Shaping a nanobody against a PemK/MazF family toxin

The most distinctive residue of this site is a phenylalanine that follows a proline-phenylalanine-proline stretch in a loop. It belongs to our target, a type II toxin-antitoxin system PemK/MazF family toxin from Gracilimonas. All structures and binding effects here are computed, not measured.

Target sequence: MTYKRWDIVLLPFPFTDLKATKKRPALILSPIDYNSGPDVLVMFVTSNLKTKPKQGDHILTEWKQAGLPKPSMTRMKIATIDKTLVVKKIARLTKKDQQALAENIREFFGI

Starting nanobody: QVQLVESGGGLVQAGGSLRLSCAASGSTYSFNVMGWYRQAPGKQREVVATSHIDGTTNYADSVKGRFTISRDNDKNTVDLQMNNLKPEDTADYYCRAVNIDPNFRTYPYWGQGTQVTVSS

Predicted starting complex, target first:
């Protein structure tokens, strides 16, 4: 399976979790050419919107149109992971949220 | 000291079948992902099939409909049933197991490989 930037995927919970079948969402940030290799770059996605906002948090305005089951946001927690750990694609950001998040990322990194 | 041992490779005529098996030892718990990779001479190693601990499977497009991955979480084994084999399936086949920790670090383990040769 070849993932695209802005796809939302499920990753497994850490192997020390007794409920190893639980999964968490993540956003693919790496471009399709990078994703053809062994790794993908991901950003955390969470539906826990009650926490105090941190710098770089971004609320998705069209989460429903993207195919997510709950209001969600991205957090500036980014990691490179083994592509085989991706369970499946569940959603994809709308063009509106892609543009808004890209602007948020550029501003966060000062580019 | 996790060790992965493959078996089941060999020589088979095109259109034939083989079943690869892989057993993991040295781990007291299951792996997030177990799977099979292959490497043909002069080519890069590629993923063939993966099986997640929850039963989700994924296949390379080149083997869909011909290969079936299955795993036994209690025995820490993963098998690859290969049907309708073609000469282009000729490769060294490697078992792989992967865990991920809470900080997104990945811990891959590899077997030594088993040779599959498909003659025309």
């Amino acid at each position: 399976m070849t993932y695209k930037r802005w796809d939302i995927v499920l990753l497994p919970f850490p192997f020390t979790d007794l409920k190893a079948t639980k999964k968490r969402p993540a956003l693919i940030l790496s471009p399709i050419d990078y994703n053809s290799g062994p790794d993908v770059l991901v950003m955390f996605v969470t539906s826990n919107l009650k926490t105090k906002p941190k710098q770089g948090d971004h609320i998705l305005t069209e989460w429903k149109q993207a195919g997510l089951p709950k209001p969600s946001m991205t957090r500036m927690k980014i990691a490179t992971i083994d592509k085989t750990l991706v369970v499946k694609k569940i959603a994809r950001l709308t063009k509106k949220d892609q543009q808004a998040l890209a602007e948020n990322i550029r501003e966060f990194f000062g580019i | 000291q996790v060790q992965l041992v493959e078996s089941g490779g060999g020589l088979v005529q095109a259109g034939g079948s083989l079943r690869l098996s892989c057993a993991a030892s040295g781990s007291t718990y299951s792996f997030n992902v177990m799977g099979w990779y292959r490497q043909a001479p002069g080519k890069q190693r590629e993923v063939v099939a993966t099986s997640h601990i929850d039963g989700t499977t994924n296949y390379a497009d080149s083997v869909k409909g011909r290969f079936t991955i299955s795993r036994d979480n209690d025995k820490n084994t993963v098998d690859l049933q290969m049907n309708n084999l073609k000469p282009e399936d000729t490769a060294d086949y490697y078992c792989r197991a992967v865990n991920i920790d809470p900080n997104f670090r990945t811990y891959p383990y590899w077997g030594q490989g088993t040779q599959v040769t498909v003659s025309s």

Numbering runs sequentially along each chain, without an antibody scheme. Initially, binder Y29 in CDR1 rests on that phenylalanine, target F15. CDR2 meets target K23 and the backbone of target T84 and V86, while CDR3 gathers around target L85 and reaches target F44. Each trial mutates the incumbent, the best binder so far.

Trial 1. Predicted binding after V33A+I53Y is improved. In CDR1, valine touches only target L85, whereas the smaller alanine touches T84 too. Y53 in CDR2 finds no lasting partner, but binder N32, Y37 and N58 gain hydrogen bonds. Alanine may let the surfaces settle closer, though its effect is not isolated. Both mutations carry forward.

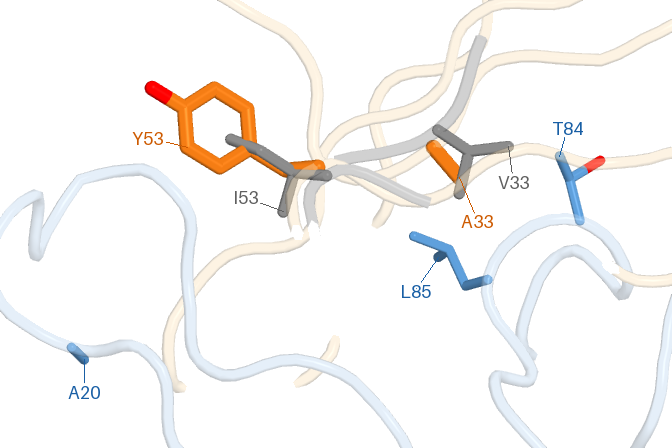
V33A+I53Y near target A20, T84 and L85, with old side chains gray, new ones orange and target residues blue. Here and below, any dashes link polar atoms that lie close in one sampled model; only those that persist from model to model count as bonds in the text.

Trial 2. If Y29F+N32L is tested, it is expected to come out behind the incumbent. Position 29 has no stable contact either way. Leucine at 32 still lies against target P12 and L85, but lacks the amide that bonds to the backbone of target F13, a plausible cost. The backbone bond from binder I100 to target F15 also disappears.

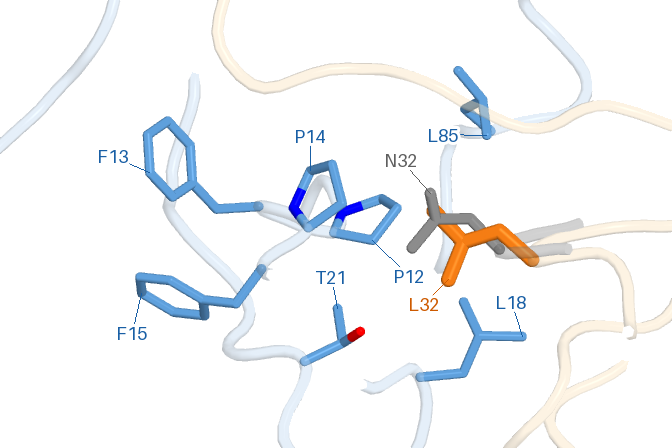
N32L among target P12, F13, F15, L18, T21 and L85.

Trial 3. If we introduce S30W+D101L+P102E, the prediction is looser binding. In CDR3, proline sits against target P14, which E102 and L101 only graze, and W30 merely brushes target L18 and K19. Binder N32 also loses its bond to target F13. The new side chains seem to offer little in return.

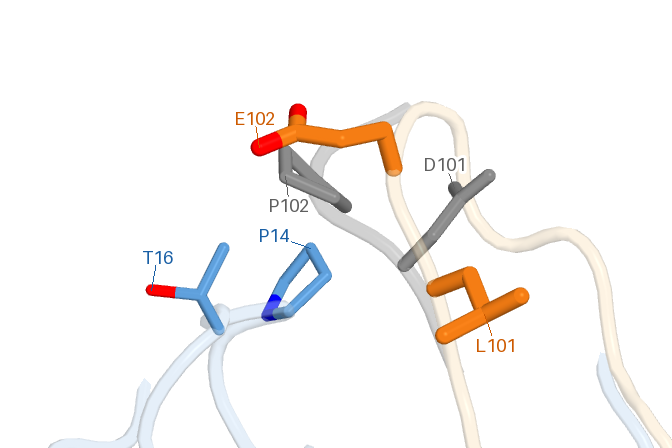
D101L+P102E beside target P14 and T16.

Trial 4. Predicted binding after S30M+T50S+H52W is greatly reduced. In the incumbent, binder T50 touches target T84, and binder H52 hydrogen-bonds to the backbone of target T84 and V86. Tryptophan may be too bulky there, but the mutant cannot be placed reliably, so no new contacts confirm this.

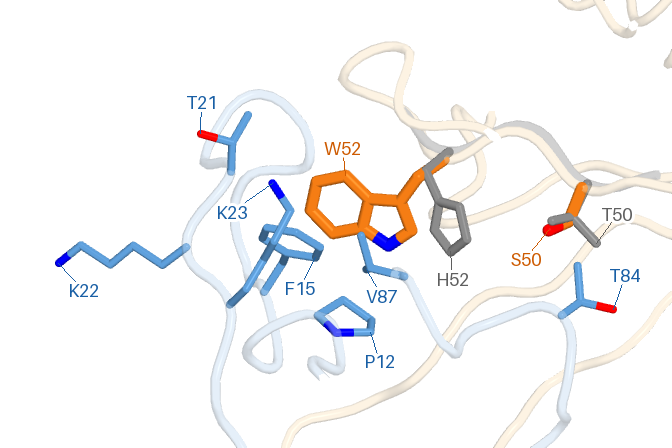
T50S+H52W with target T21, K23, T84 and V87.

Trial 5. If P102R+T106Q is tested, it is expected to finish ahead of the incumbent. Arginine keeps the contact with target P14 and adds F15. Glutamine retains threonine's packing against target I81 and L85, and its longer reach plausibly explains new hydrogen bonds to the backbone of target T80 and D82. Binder N32 loses its bond to target F13, so that loss can be tolerated. Both mutations are kept.

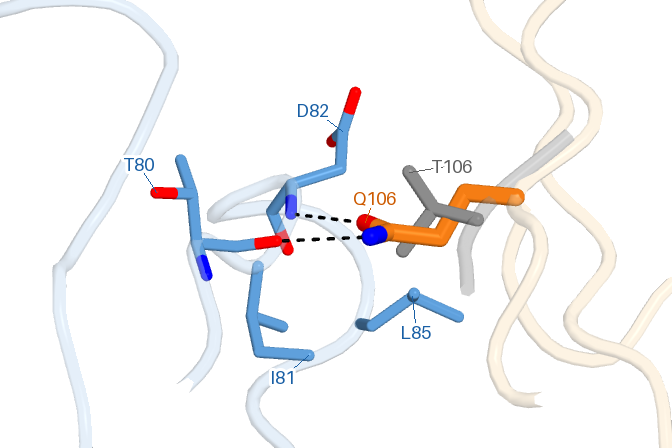
T106Q with target T80, I81, D82 and L85.

Trial 6. If we introduce N32L+H52N+Q106T, we expect much looser binding. The mutations replace binder H52 and Q106, whose side chains together grip the target backbone at T80, D82, T84 and V86. Disturbing both anchors is a likely cause, although no trustworthy model of the complex emerges.

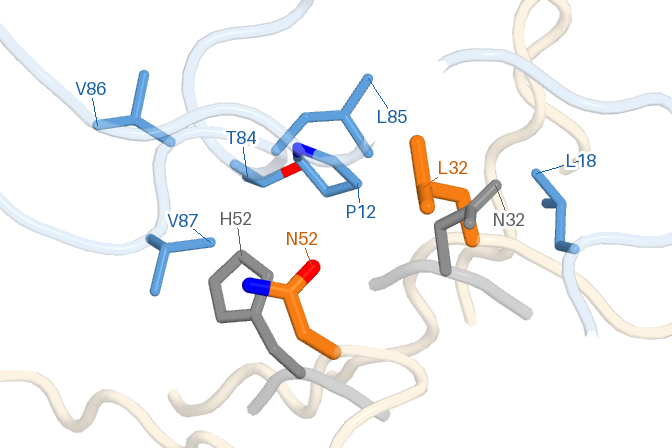
N32L+H52N with target P12, L18, T84, V86 and V87.

Trial 7. Computed binding after I100M+N103G+F104L is improved. Methionine keeps isoleucine's contacts with target P12 and L85, and the backbone bond to target F15 returns, as does the bond from binder N32 to target F13. L104 holds target F44 but gives up K77, and position 103 has no lasting partner before or after. Unbranched methionine and flexible glycine may help CDR3 seat itself. All three carry forward.

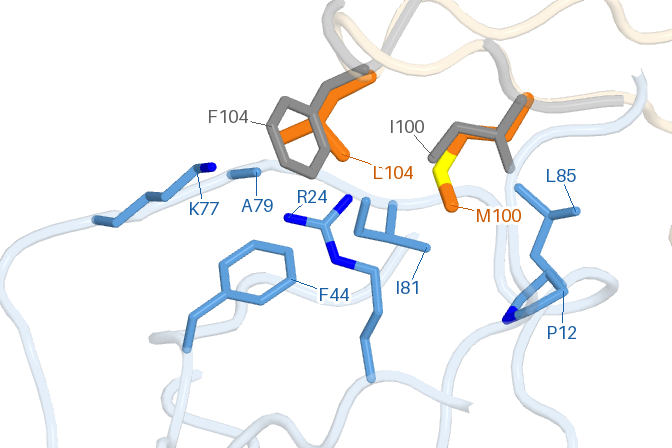
I100M+F104L with target P12, F44, K77 and L85.

Trial 8. If N99L+M100L is tested, it is predicted to trail the incumbent. Position 99 lets go of target F15. L100 trades target L85 for P14 and loses the backbone bond to F15, while binder Y29 leaves that ring too. The hold on the target loop appears to loosen, though both new residues are hydrophobic.

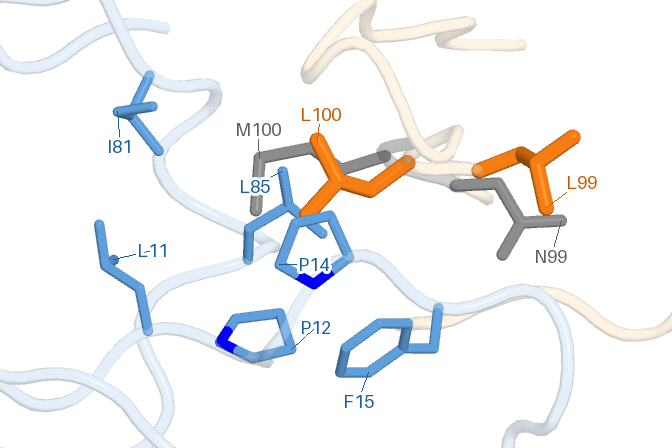
N99L+M100L with target P12, P14, F15 and L85.

Trial 9. If we introduce A33V+M100Y+R102E, the modelled result is looser binding. Tyrosine adds packing against target F13 and P14 and a bond to the P12 backbone, and E102 still touches target P14. Valine, however, loses target L85, and binder Y37 loses its bond to target T84. Gains on one patch may come at the expense of its neighbor.

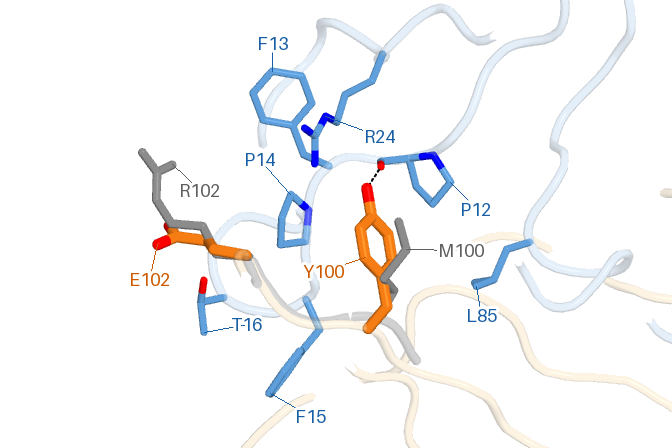
M100Y+R102E with target P12, F13, P14, F15 and L85.

Trial 10. Predicted binding after N58R+Y59M+R102Q is reduced. Arginine lies along target M1, V87 and K88, but without asparagine's hydrogen bond to the V87 backbone. Position 59 loses its backbone pairing with target M1, while Q102 preserves the contact with target P14. The missing CDR2 bonds are the likeliest explanation.

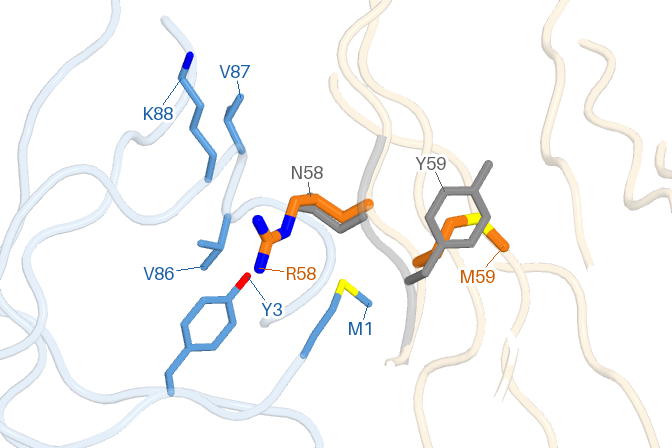
N58R+Y59M with target M1, Y3, V86, V87 and K88.

Trial 11. If A33V+M100R+L104F is tested, it is expected to fall far behind the incumbent. Phenylalanine extends from target F44 to L11, A79 and I81. Arginine bonds to the target P12 backbone but loses the pairing with target F15, and its charge may suit this nonpolar patch poorly. With valine at 33, binder Y37 again lacks its bond to target T84.

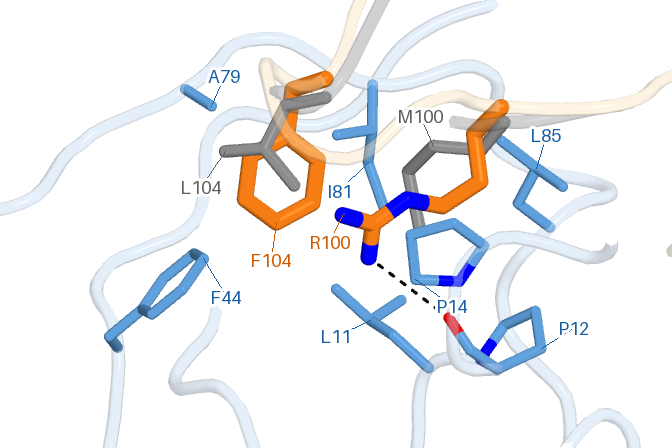
M100R+L104F with target L11, P12, F44, A79, I81 and L85.

Trial 12. If we introduce D54F+M100S, the prediction is much looser binding. Phenylalanine touches target K19 and T21 but cannot replace aspartate's salt bridge with target K23. Serine touches target F15, giving up methionine's backbone bond there and its packing against target P12 and L85. Either loss could be responsible.

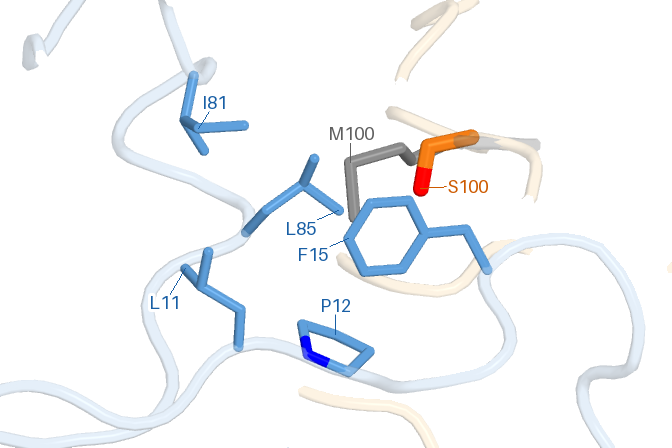
M100S with target L11, P12, F15, I81 and L85.

Trial 13. Modelled binding after N99S+Y107L is reduced. Both original side chains lean on target F15, and neither smaller replacement keeps a stable contact. Binder Y29 and D101 also part from the ring, which suggests that these residues enclose it as a group.

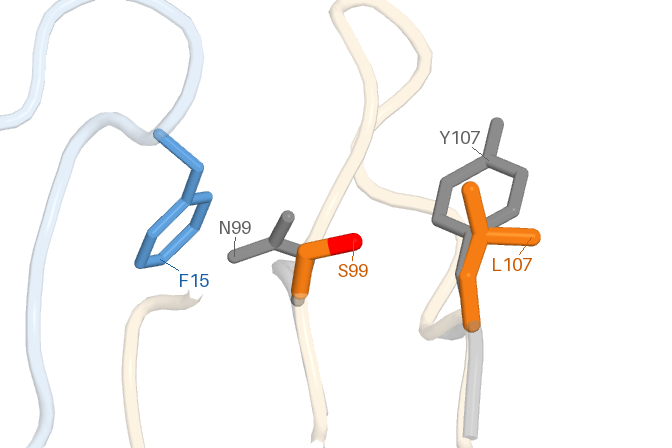
N99S+Y107L around target F15.

Trial 14. If N32F+T56A+L104Y is tested, it is predicted to land far behind the incumbent. F32 loses the bond to the target F13 backbone along with contacts to target F15 and L85, and A56 scarcely reaches target V87, where threonine rests. Y104 gains a bond to the target P12 backbone, apparently too little compensation.

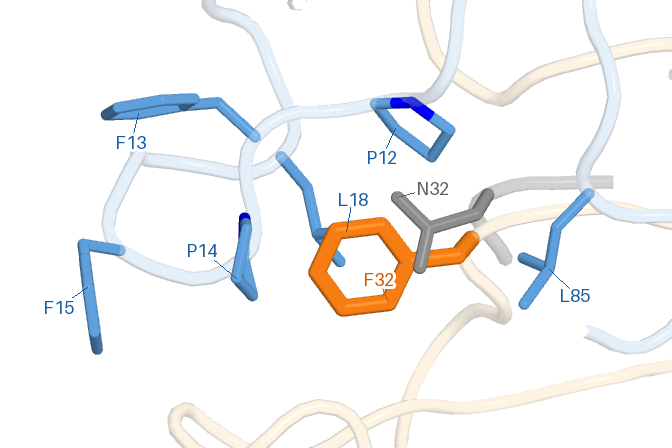
N32F with target P12, F13, P14, F15, L18 and L85.

Trial 15. If we introduce D54W+N58V, we expect far looser binding. Tryptophan lies against target T21 and K23 but has no charge for the salt bridge. Valine keeps target M1 and forfeits the bond to the target V87 backbone. Nonpolar contact seems a poor substitute for these polar links.

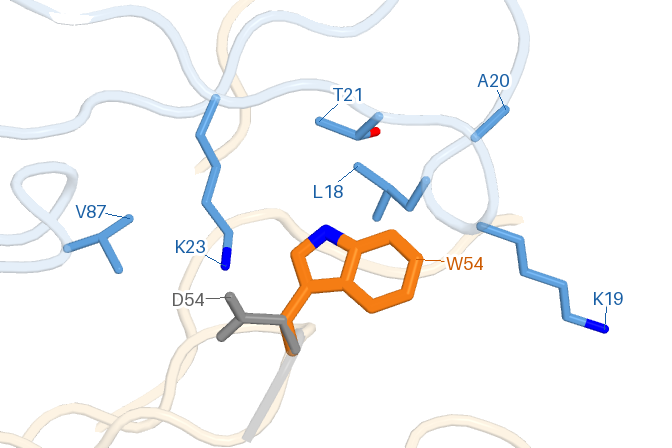
D54W with target K19, T21, K23 and V87.

Trial 16. Computed binding after M100K+R102N is reduced. Lysine keeps methionine's contacts and adds a hydrogen bond to the target P12 backbone, while N102 still touches target P14. The contacts do not explain this result, though partly burying a charge may carry a cost.

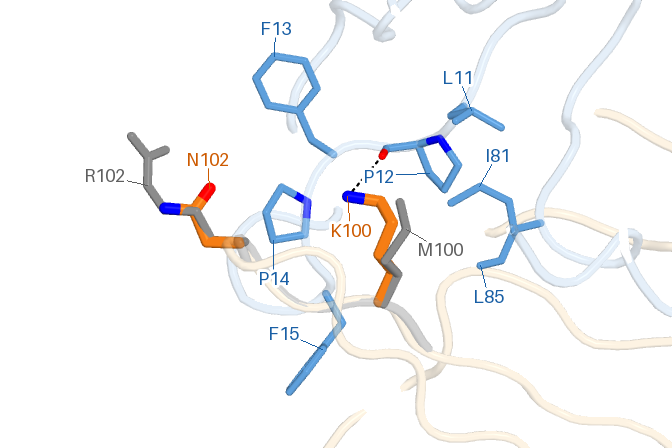
M100K+R102N with target P12, P14, F15 and L85.

The best design overall is the incumbent from trial 7, V33A+I53Y+I100M+P102R+N103G+F104L+T106Q. It is predicted to bind far better than the start, with a confidently modelled interface.

Final nanobody: QVQLVESGGGLVQAGGSLRLSCAASGSTYSFNAMGWYRQAPGKQREVVATSHYDGTTNYADSVKGRFTISRDNDKNTVDLQMNNLKPEDTADYYCRAVNMDRGLRQYPYWGQGTQVTVSS

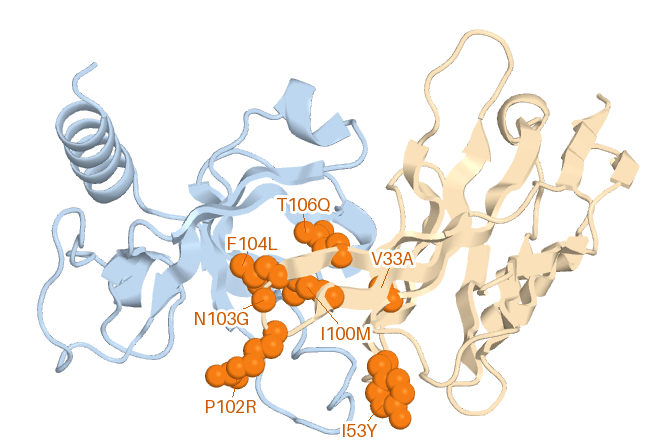
The final complex, with the target pale blue, the binder pale orange and side chains that differ from the start as orange spheres.

The predictions favor a binder that holds the target's P12 to F15 loop and its T80 to V87 stretch together. Binder Y29, N99, D101 and Y107 surround target F15, while the small amide of binder N32 and the flexible, neutral M100 each bridge target P12 and L85. A small A33 fits against target T84 and L85, and leucine at binder position 104 suffices for target F44.

They also favor well-placed polar groups. Binder H52, N58 and Q106 hydrogen-bond to the target backbone, binder Y37 bonds to target T84, and binder D54 and R96 form salt bridges with target K23 and D82 respectively.

They disfavor hydrophobic replacements at binder positions 32 and 54, exchanging histidine at 52 or asparagine at 58, and thinning the contacts around target F15. Every design that replaces binder M100 also fares worse in prediction, even when it adds contacts there. Since the mutations always come in groups, each single-position preference remains an inference.